# Designing a minibinder for the SUI1 homolog of Methanopyrus kandleri

The target is the protein translation factor SUI1 homolog from Methanopyrus kandleri.

Target sequence: MQEDDICPVCGLPKELCVCEEVSKETVEKIKIYTEQVRPGKVVTIIEGLDDAGIDLQELASKLKRECACGGTAKEGKIILQGDHRNKVREFLIKKEGFSEDAIEVT

Starting binder sequence: SPDEDERYARWLVEYGGWDFLSDPQWVSDDDPILVRAIRRVLARRKDAKAEAVLDALENNPAAPPEVKEAVAEARRRLAS

Structure prediction before any mutation:
Amino acid sequence: MQEDDICPVCGLPKELCVCEEVSKETVEKIKIYTEQVRPGKVVTIIEGLDDAGIDLQELASKLKRECACGGTAKEGKIILQGDHRNKVREFLIKKEGFSEDAIEVT
Amino acid sequence: SPDEDERYARWLVEYGGWDFLSDPQWVSDDDPILVRAIRRVLARRKDAKAEAVLDALENNPAAPPEVKEAVAEARRRLAS
């Protein structure tokens, strides 16, 4: 029961293994949630994309077209006008190749 | 409330660049909260981010007349 001592992916001792940081980075979920900015107006926020090797401005442009909404990319987040959580999730899975397990919708 | 107006104006400045606010769906409704945020908060800010918000609203053809009027008033106050 010494799985913590040796990484089964890279074969290094746990103390020297960087797979957990990479796994944490790749396992740290992309979070898709809404925030109410004022009564009657919500935005969809996508975060957790900084370390995925994704051009956020390009992805924001694609999502704006897919959701037919305004939005922007700023400070490691993409922010879309309206509640588009389901469309964003589907787009990331089907068009950008993300695993369902990498995405958390809340 | 004054705290809600300030929070909304700060949010607009931070996230409401011309791409965001140029969307007709975002500003096409009668929006008294937006009008109050312009008149109470944005009209007193001379920073470039607040100016970008006013520019986006001014150039949005779907912005209601009250919003356009509030932007024009804010510009006059900022110019004085």
């Amino acid at each position: 029961m010494q799985e913590d001592d040796i990484c089964p992916v890279c074969g290094l001792p746990k103390e020297l293994c960087v797979c957990e940081e990479v796994s944490k980075e790749t396992v740290e979920k992309i979070k898709i949630y809404t925030e109410q900015v004022r009564p009657g107006k919500v935005v969809t926020i996508i975060e957790g994309l900084d370390d995925a090797g994704i051009d956020l401005q390009e992805l924001a442009s694609k999502l704006k077209r897919e959701c037919a909404c305004g939005g922007t990319a700023k400070e490691g987040k993409i922010i879309l006008q309206g509640d588009h959580r389901n469309k964003v999730r589907e787009f990331l899975i089907k068009k950008e190749g993300f695993s369902e397990d990498a995405i958390e919708v809340t | 409330s004054p705290d809600e107006d300030e929070r909304y104006a700060r949010w607009l400045v931070e996230y409401g660049g011309w791409d965001f606010l140029s969307d007709p769906q975002w500003v096409s409704d009668d929006d008294p909260i937006l009008v109050r945020a312009i008149r109470r908060v944005l009209a007193r800010r001379k920073d470039a981010k607040a100016e970008a918000v006013l520019d986006a609203l001014e150039n949005n053809p779907a912005a209601p007349p009250e919003v356009k009027e509030a932007v024009a008033e804010a510009r006059r106050r900022l110019a004085s």

All structures and binding changes here are computed predictions, not measurements.

## The binder's central loop and third helix

The first candidate is Trp26His, in a binder loop. The starting design has no reliable docked position, so the contacts of Trp26 are unknown. Predicted affinity falls, and the starting design remains the incumbent, the best so far. The mutant cannot be placed either, leaving no structural explanation.

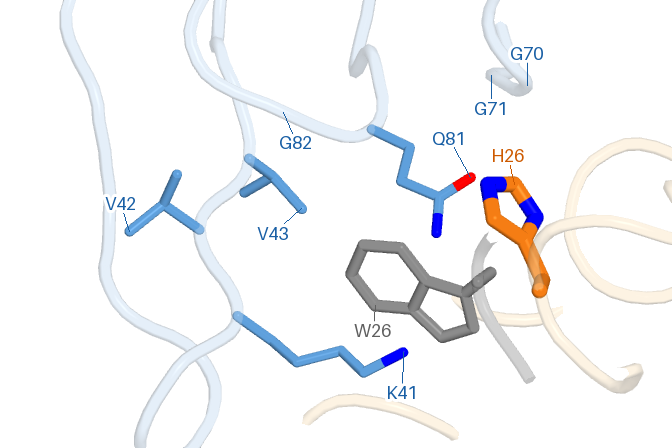
Trp26His near target Lys41, Val43 and Gln81, with the old side chain gray, the new one orange and target residues blue. These views use one predicted model apiece and draw its polar contacts as dashes; the discussion ignores those that don't recur across predictions.

Ile33Trp changes the binder's third helix, again with no known contacts to start from. It is predicted to strengthen binding greatly and becomes the incumbent. The binder now docks with Trp33 against target Arg38 and Pro39. The broad indole ring probably covers these side chains better than isoleucine can.

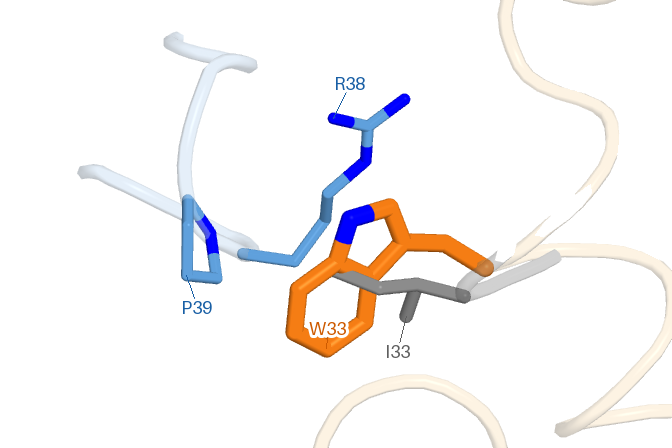
Ile33Trp beside target Arg38 and Pro39.

Trp18Glu/Ser28Asp/Lys46Arg alters a second-helix residue and two loop residues, none in steady contact with the target. Predicted affinity is higher, and all three mutations are carried forward. Asp28 forms salt bridges with target Arg38 and Lys41, while Glu18 and Arg46 find no lasting partner. Binder Trp11 also gains contact with target Ile79, and binder Asp23 loses a hydrogen bond. Charge pairing is the likeliest benefit, though this candidate isolates no single mutation.

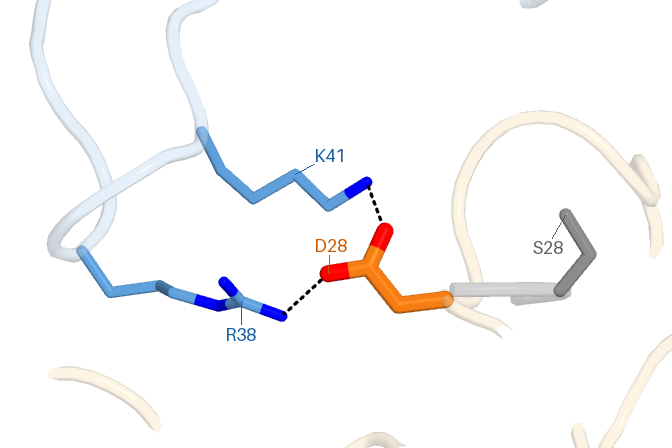
Ser28Asp with target Arg38 and Lys41.

Asp23Asn/Asp28Trp/Trp33Asp replaces the loop residue resting on target Gly70, the salt-bridging aspartate and the ring on target Arg38 and Pro39. Predicted binding is far weaker, and the docking becomes uncertain. Losing both neighbors of target Arg38 is a plausible cause, but the effects cannot be separated.

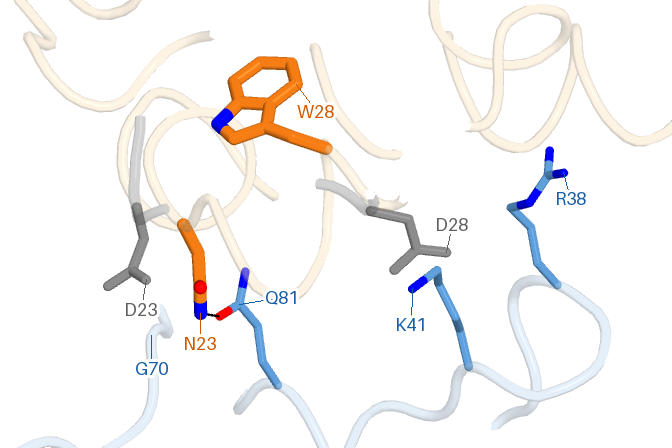
Asp23Asn/Asp28Trp with target Arg38, Lys41, Gly70 and Gln81.

Ala43Pro falls at a third-helix position with no steady target contact. Predicted affinity is essentially unchanged, and the incumbent stays. Proline makes no lasting contact either. It often disrupts helices, but may be tolerated this near the helix's end.

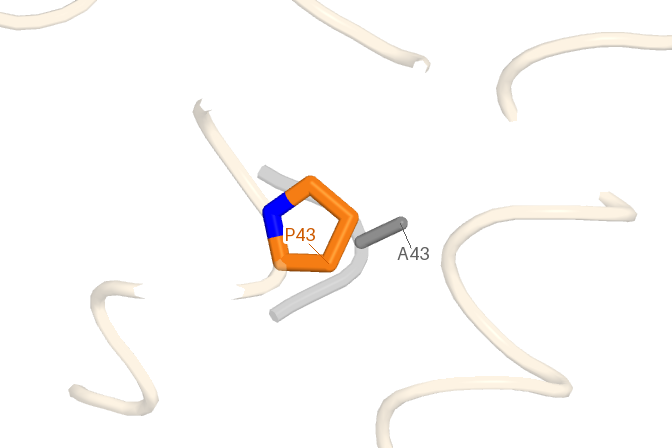
Ala43Pro, with no target residue close enough to show.

## Binder helices and loop facing the target's strands

Lys49Asp reverses a charge in the binder's fourth helix that sits near the similarly charged target Lys74. The mutation is predicted to weaken binding sharply. Asp49 gains no steady partner, and although contacts appear elsewhere, binder Trp11 leaves target Ile79 and salt bridges to target Arg38 and Lys41 are lost. Removing an apparent repulsion seems to shift the wider interface, for reasons the local contacts do not reveal.

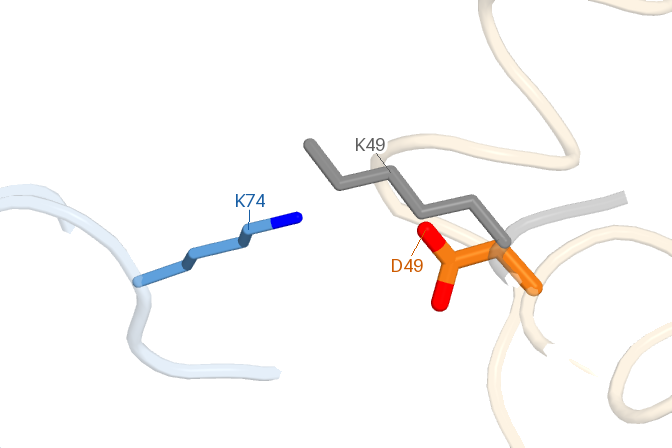
Lys49Asp near target Lys74.

In the binder's first helix, Tyr8Glu replaces a ring lying against target Val37 and Arg38. Predicted affinity is much lower, with no dependable placement of the binder. Glutamate could in principle pair with arginine, but probably cannot replace the ring's nonpolar surface.

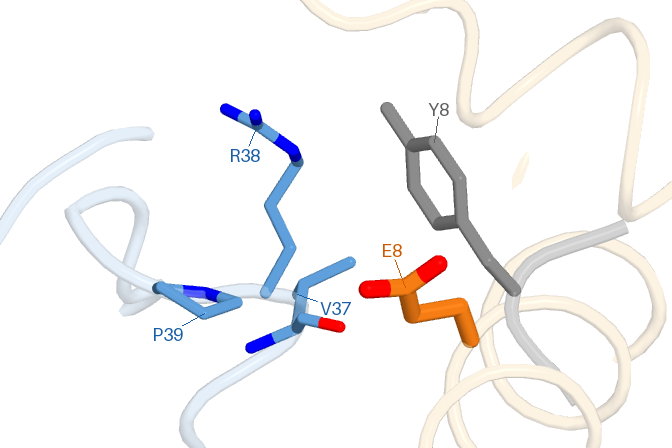
Tyr8Glu with target Val37, Arg38 and Pro39.

Tyr8Trp/Trp11Phe/Asp23Asn changes that same tyrosine, the tryptophan touching target Val37, Val43 and Ile79, and the aspartate on target Gly70. The result is a large loss of predicted affinity. No clear binding arrangement survives. Aromatic rings may not be interchangeable here, although Asp23Asn could also be responsible.

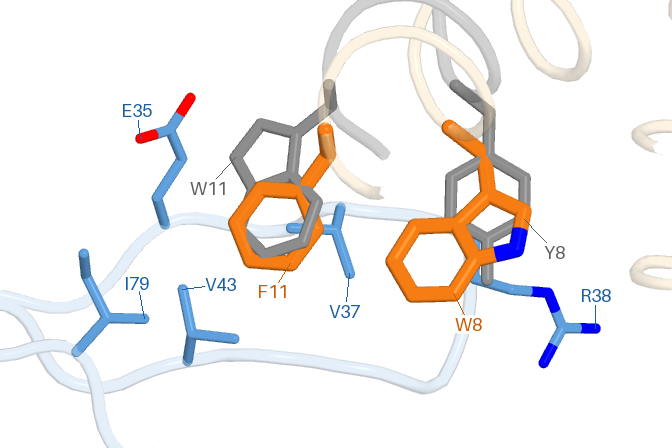
Tyr8Trp/Trp11Phe with target Val37, Arg38, Val43 and Ile79.

Gln25Leu changes a binder loop residue that hydrogen-bonds to the backbone of target Ala68. Binding is predicted to weaken greatly. Leucine only grazes target Lys41, Ala68, Cys69 and Gln81, and binder Trp11 loses target Ile79. The target's backbone here likely needs a polar partner, which a hydrocarbon side chain cannot supply.

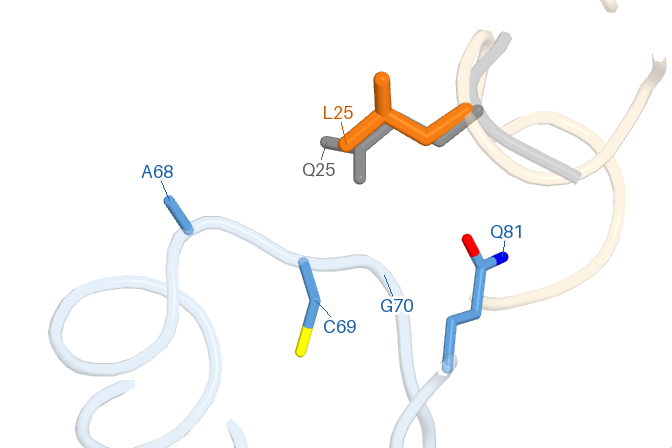
Gln25Leu beside target Ala68, Cys69 and Gln81.

Phe20Ile, in the binder's second helix, replaces a residue that covers target Val43, Gly71, Thr72 and Gln81 and hydrogen-bonds to that glutamine through its own backbone. Predicted affinity drops steeply. Isoleucine retains only the packing against target Gly71 and Gln81. A flat ring probably fits the surface over a strand glycine better than a shorter, branched side chain does.

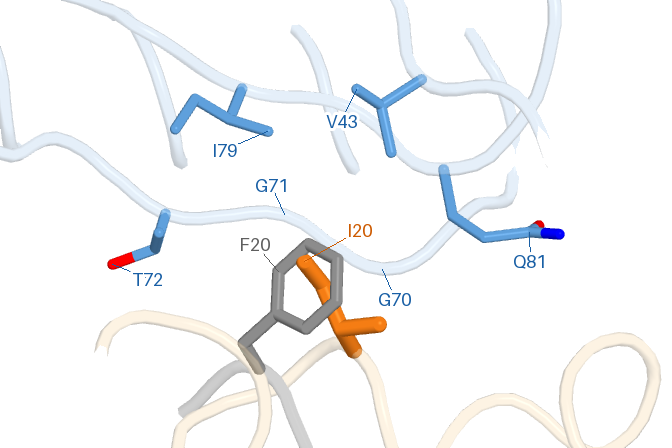
Phe20Ile with target Val43, Gly71, Thr72 and Gln81.

Phe20Tyr adds a hydroxyl to the ring covering that same patch. This too is predicted to weaken binding greatly. Tyrosine keeps the packing partners but lacks the backbone hydrogen bond to target Gln81, and binder Trp26 loses its contact with target Val37 and its hydrogen bond to target Lys41. The site may be unable to take a hydroxyl without disturbing neighboring residues.

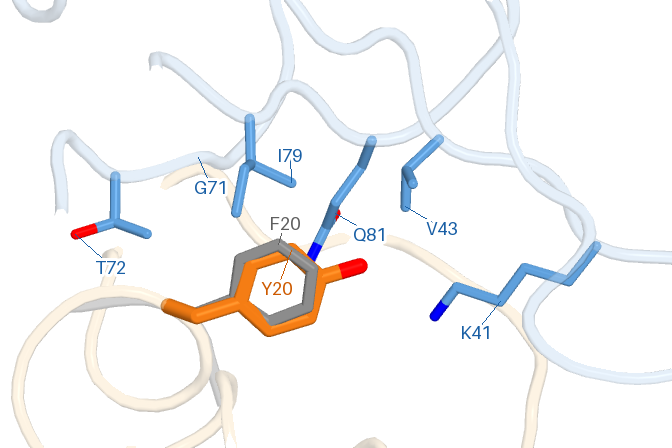
Phe20Tyr among target Lys41, Val43, Thr72 and Gln81.

Asp28Tyr exchanges the loop carboxylate paired with target Arg38 and Lys41 for a neutral ring. Predicted affinity is lower. Tyrosine makes no stable contact, and binder Asp31 also loses its salt bridge to target Arg38. This single mutation supports the idea that negative charge matters at position 28.

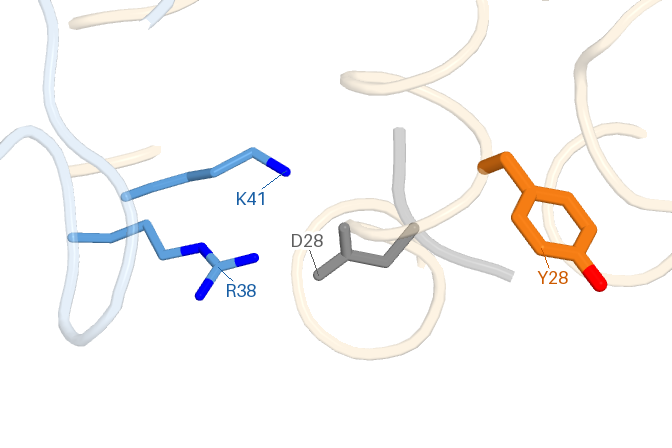
Asp28Tyr near target Arg38 and Lys41.

Back in the first helix, Tyr15Arg replaces a ring that rests on target Ile79. The candidate is predicted to bind more weakly than the incumbent. Arginine still reaches that isoleucine but brings positive charge close to target Lys77, so repulsion is a likely cost.

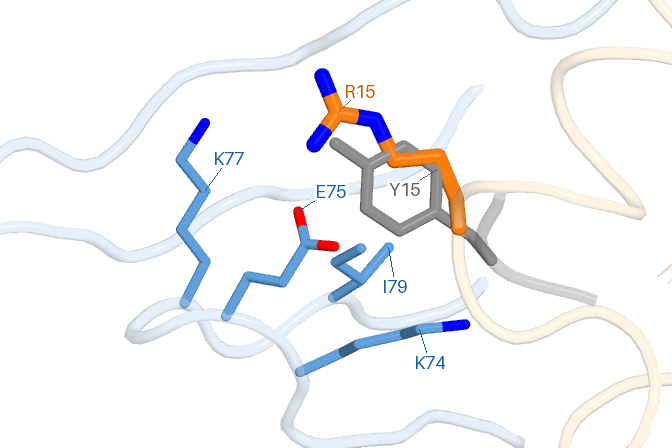
Tyr15Arg with target Lys74, Lys77 and Ile79.

## The middle of the interface and its margins

Trp26Phe shrinks a loop side chain that, in the incumbent, touches target Val37, Lys41, Val43 and Gln81 while its backbone hydrogen-bonds to that lysine. Predicted binding weakens. Phenylalanine preserves the hydrogen bond but loses the packing, suggesting that a single ring cannot span this patch.

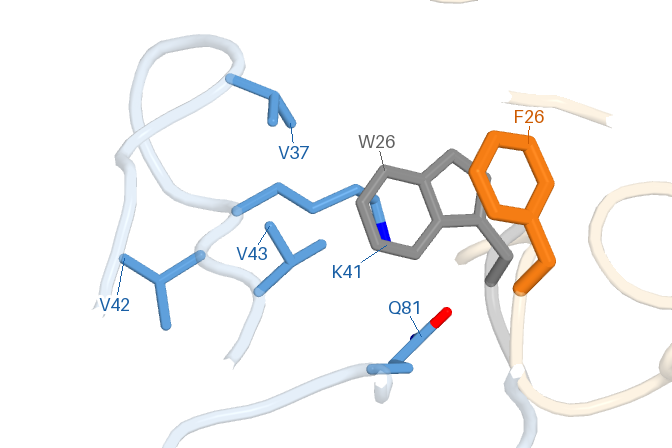
Trp26Phe with target Val37, Lys41, Val43 and Gln81.

Trp26Ile puts a branched aliphatic side chain in place of the indole on those same residues. Predicted affinity is far below the incumbent's. The backbone hydrogen bond persists, but isoleucine lies against only target Gln81, and binder Asp28 loses its salt bridge to target Lys41. Hydrophobicity alone appears insufficient without tryptophan's size and shape.

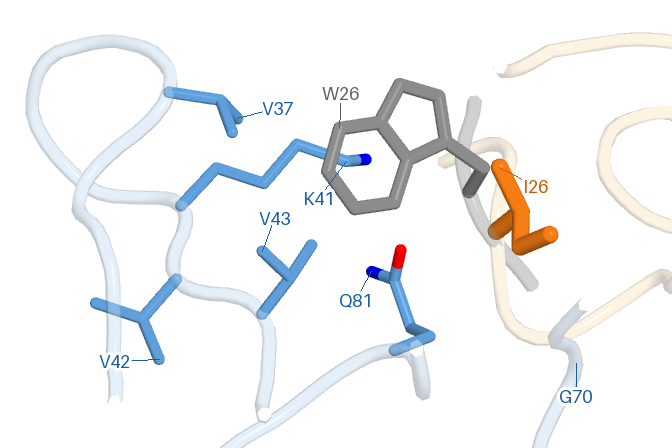
Trp26Ile with target Val37, Lys41, Val43 and Gln81.

Glu14Lys reverses a first-helix charge. The glutamate sits near the similarly charged target Glu75, and its backbone hydrogen-bonds to target Lys74. The mutation is predicted to strengthen binding, and this candidate becomes the incumbent. Lys14 no longer makes that hydrogen bond but forms a salt bridge with target Glu75, probably turning a repulsion into an attraction.

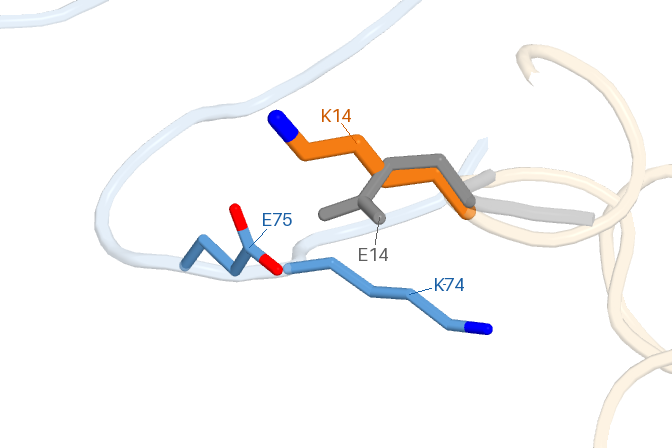
Glu14Lys beside target Lys74 and Glu75.

Ile38Leu swaps isomers at a third-helix position that has no regular contact with the target. Predicted affinity stays about level, so the incumbent keeps isoleucine. Leucine also lacks a target partner. Contacts appear elsewhere, including a salt bridge from binder Glu18 to target Lys74, but bring no evident advantage.

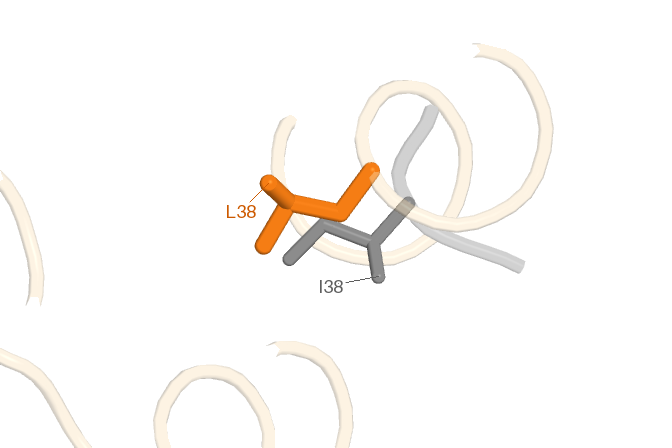
Ile38Leu, with no target residue near enough to draw.

Trp26Phe is now made in the incumbent carrying Lys14, where the tryptophan still lies across target Val37, Lys41, Val43 and Gln81. Predicted affinity falls sharply, and the binder can no longer be placed with confidence. This again suggests a need for the larger ring, though the contacts do not explain why the penalty is greater in this background.

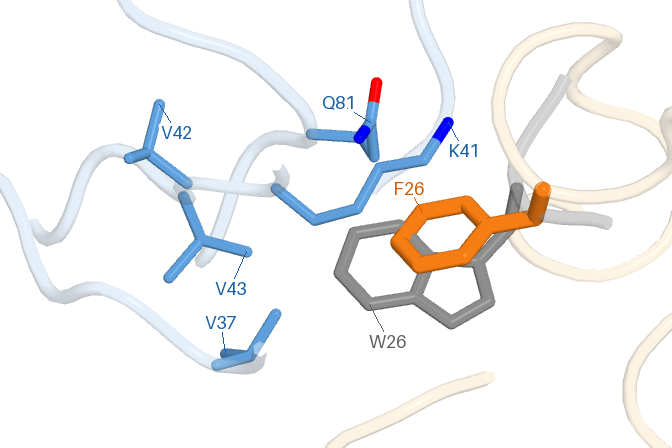
Trp26Phe near target Val37, Lys41, Val43 and Gln81.

## The whole interface

The best design overall carries Glu14Lys/Trp18Glu/Ser28Asp/Ile33Trp/Lys46Arg. Its predicted affinity is far higher than the starting design's, and its interface is modelled with confidence.

Final binder sequence: SPDEDERYARWLVKYGGEDFLSDPQWVDDDDPWLVRAIRRVLARRRDAKAEAVLDALENNPAAPPEVKEAVAEARRRLAS

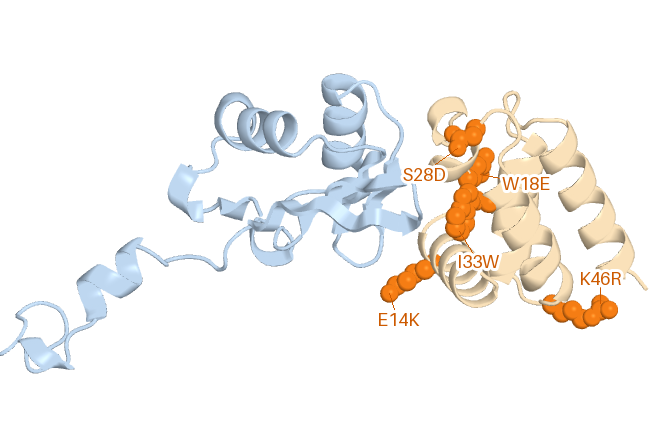
The final complex, with the target pale blue, the binder pale orange and side chains that differ from the start as orange spheres.

The predictions favor a binder that lays aromatic side chains across the target's strands. Binder Phe20 covers target Gly71, Thr72 and Gln81, while binder Trp26 spans target Val37, Lys41, Val43 and Gln81. Binder Tyr8, Trp11 and Tyr15 extend this surface from target Val37 to Ile79, and binder Trp33 covers target Arg38 and Pro39.

Around these rings, the predictions favor complementary polar groups: acidic binder residues at 28 and 31 for the target's Arg38 and Lys41 patch, lysine at 14 for target Glu75, and glutamine at 25 for the backbone of target Ala68. Binder Asp19 and Asp23 meet target Thr72 and Gly70, respectively, although they, like binder Trp11 and Asp31, are never tested alone.

The changes to avoid, by the same predictions, are smaller side chains at binder position 26, a branched or hydroxylated replacement for Phe20, negative charge at 8 or 49, positive charge at 15, and loss of the hydrogen-bond donor at 25 or the carboxylate at 28.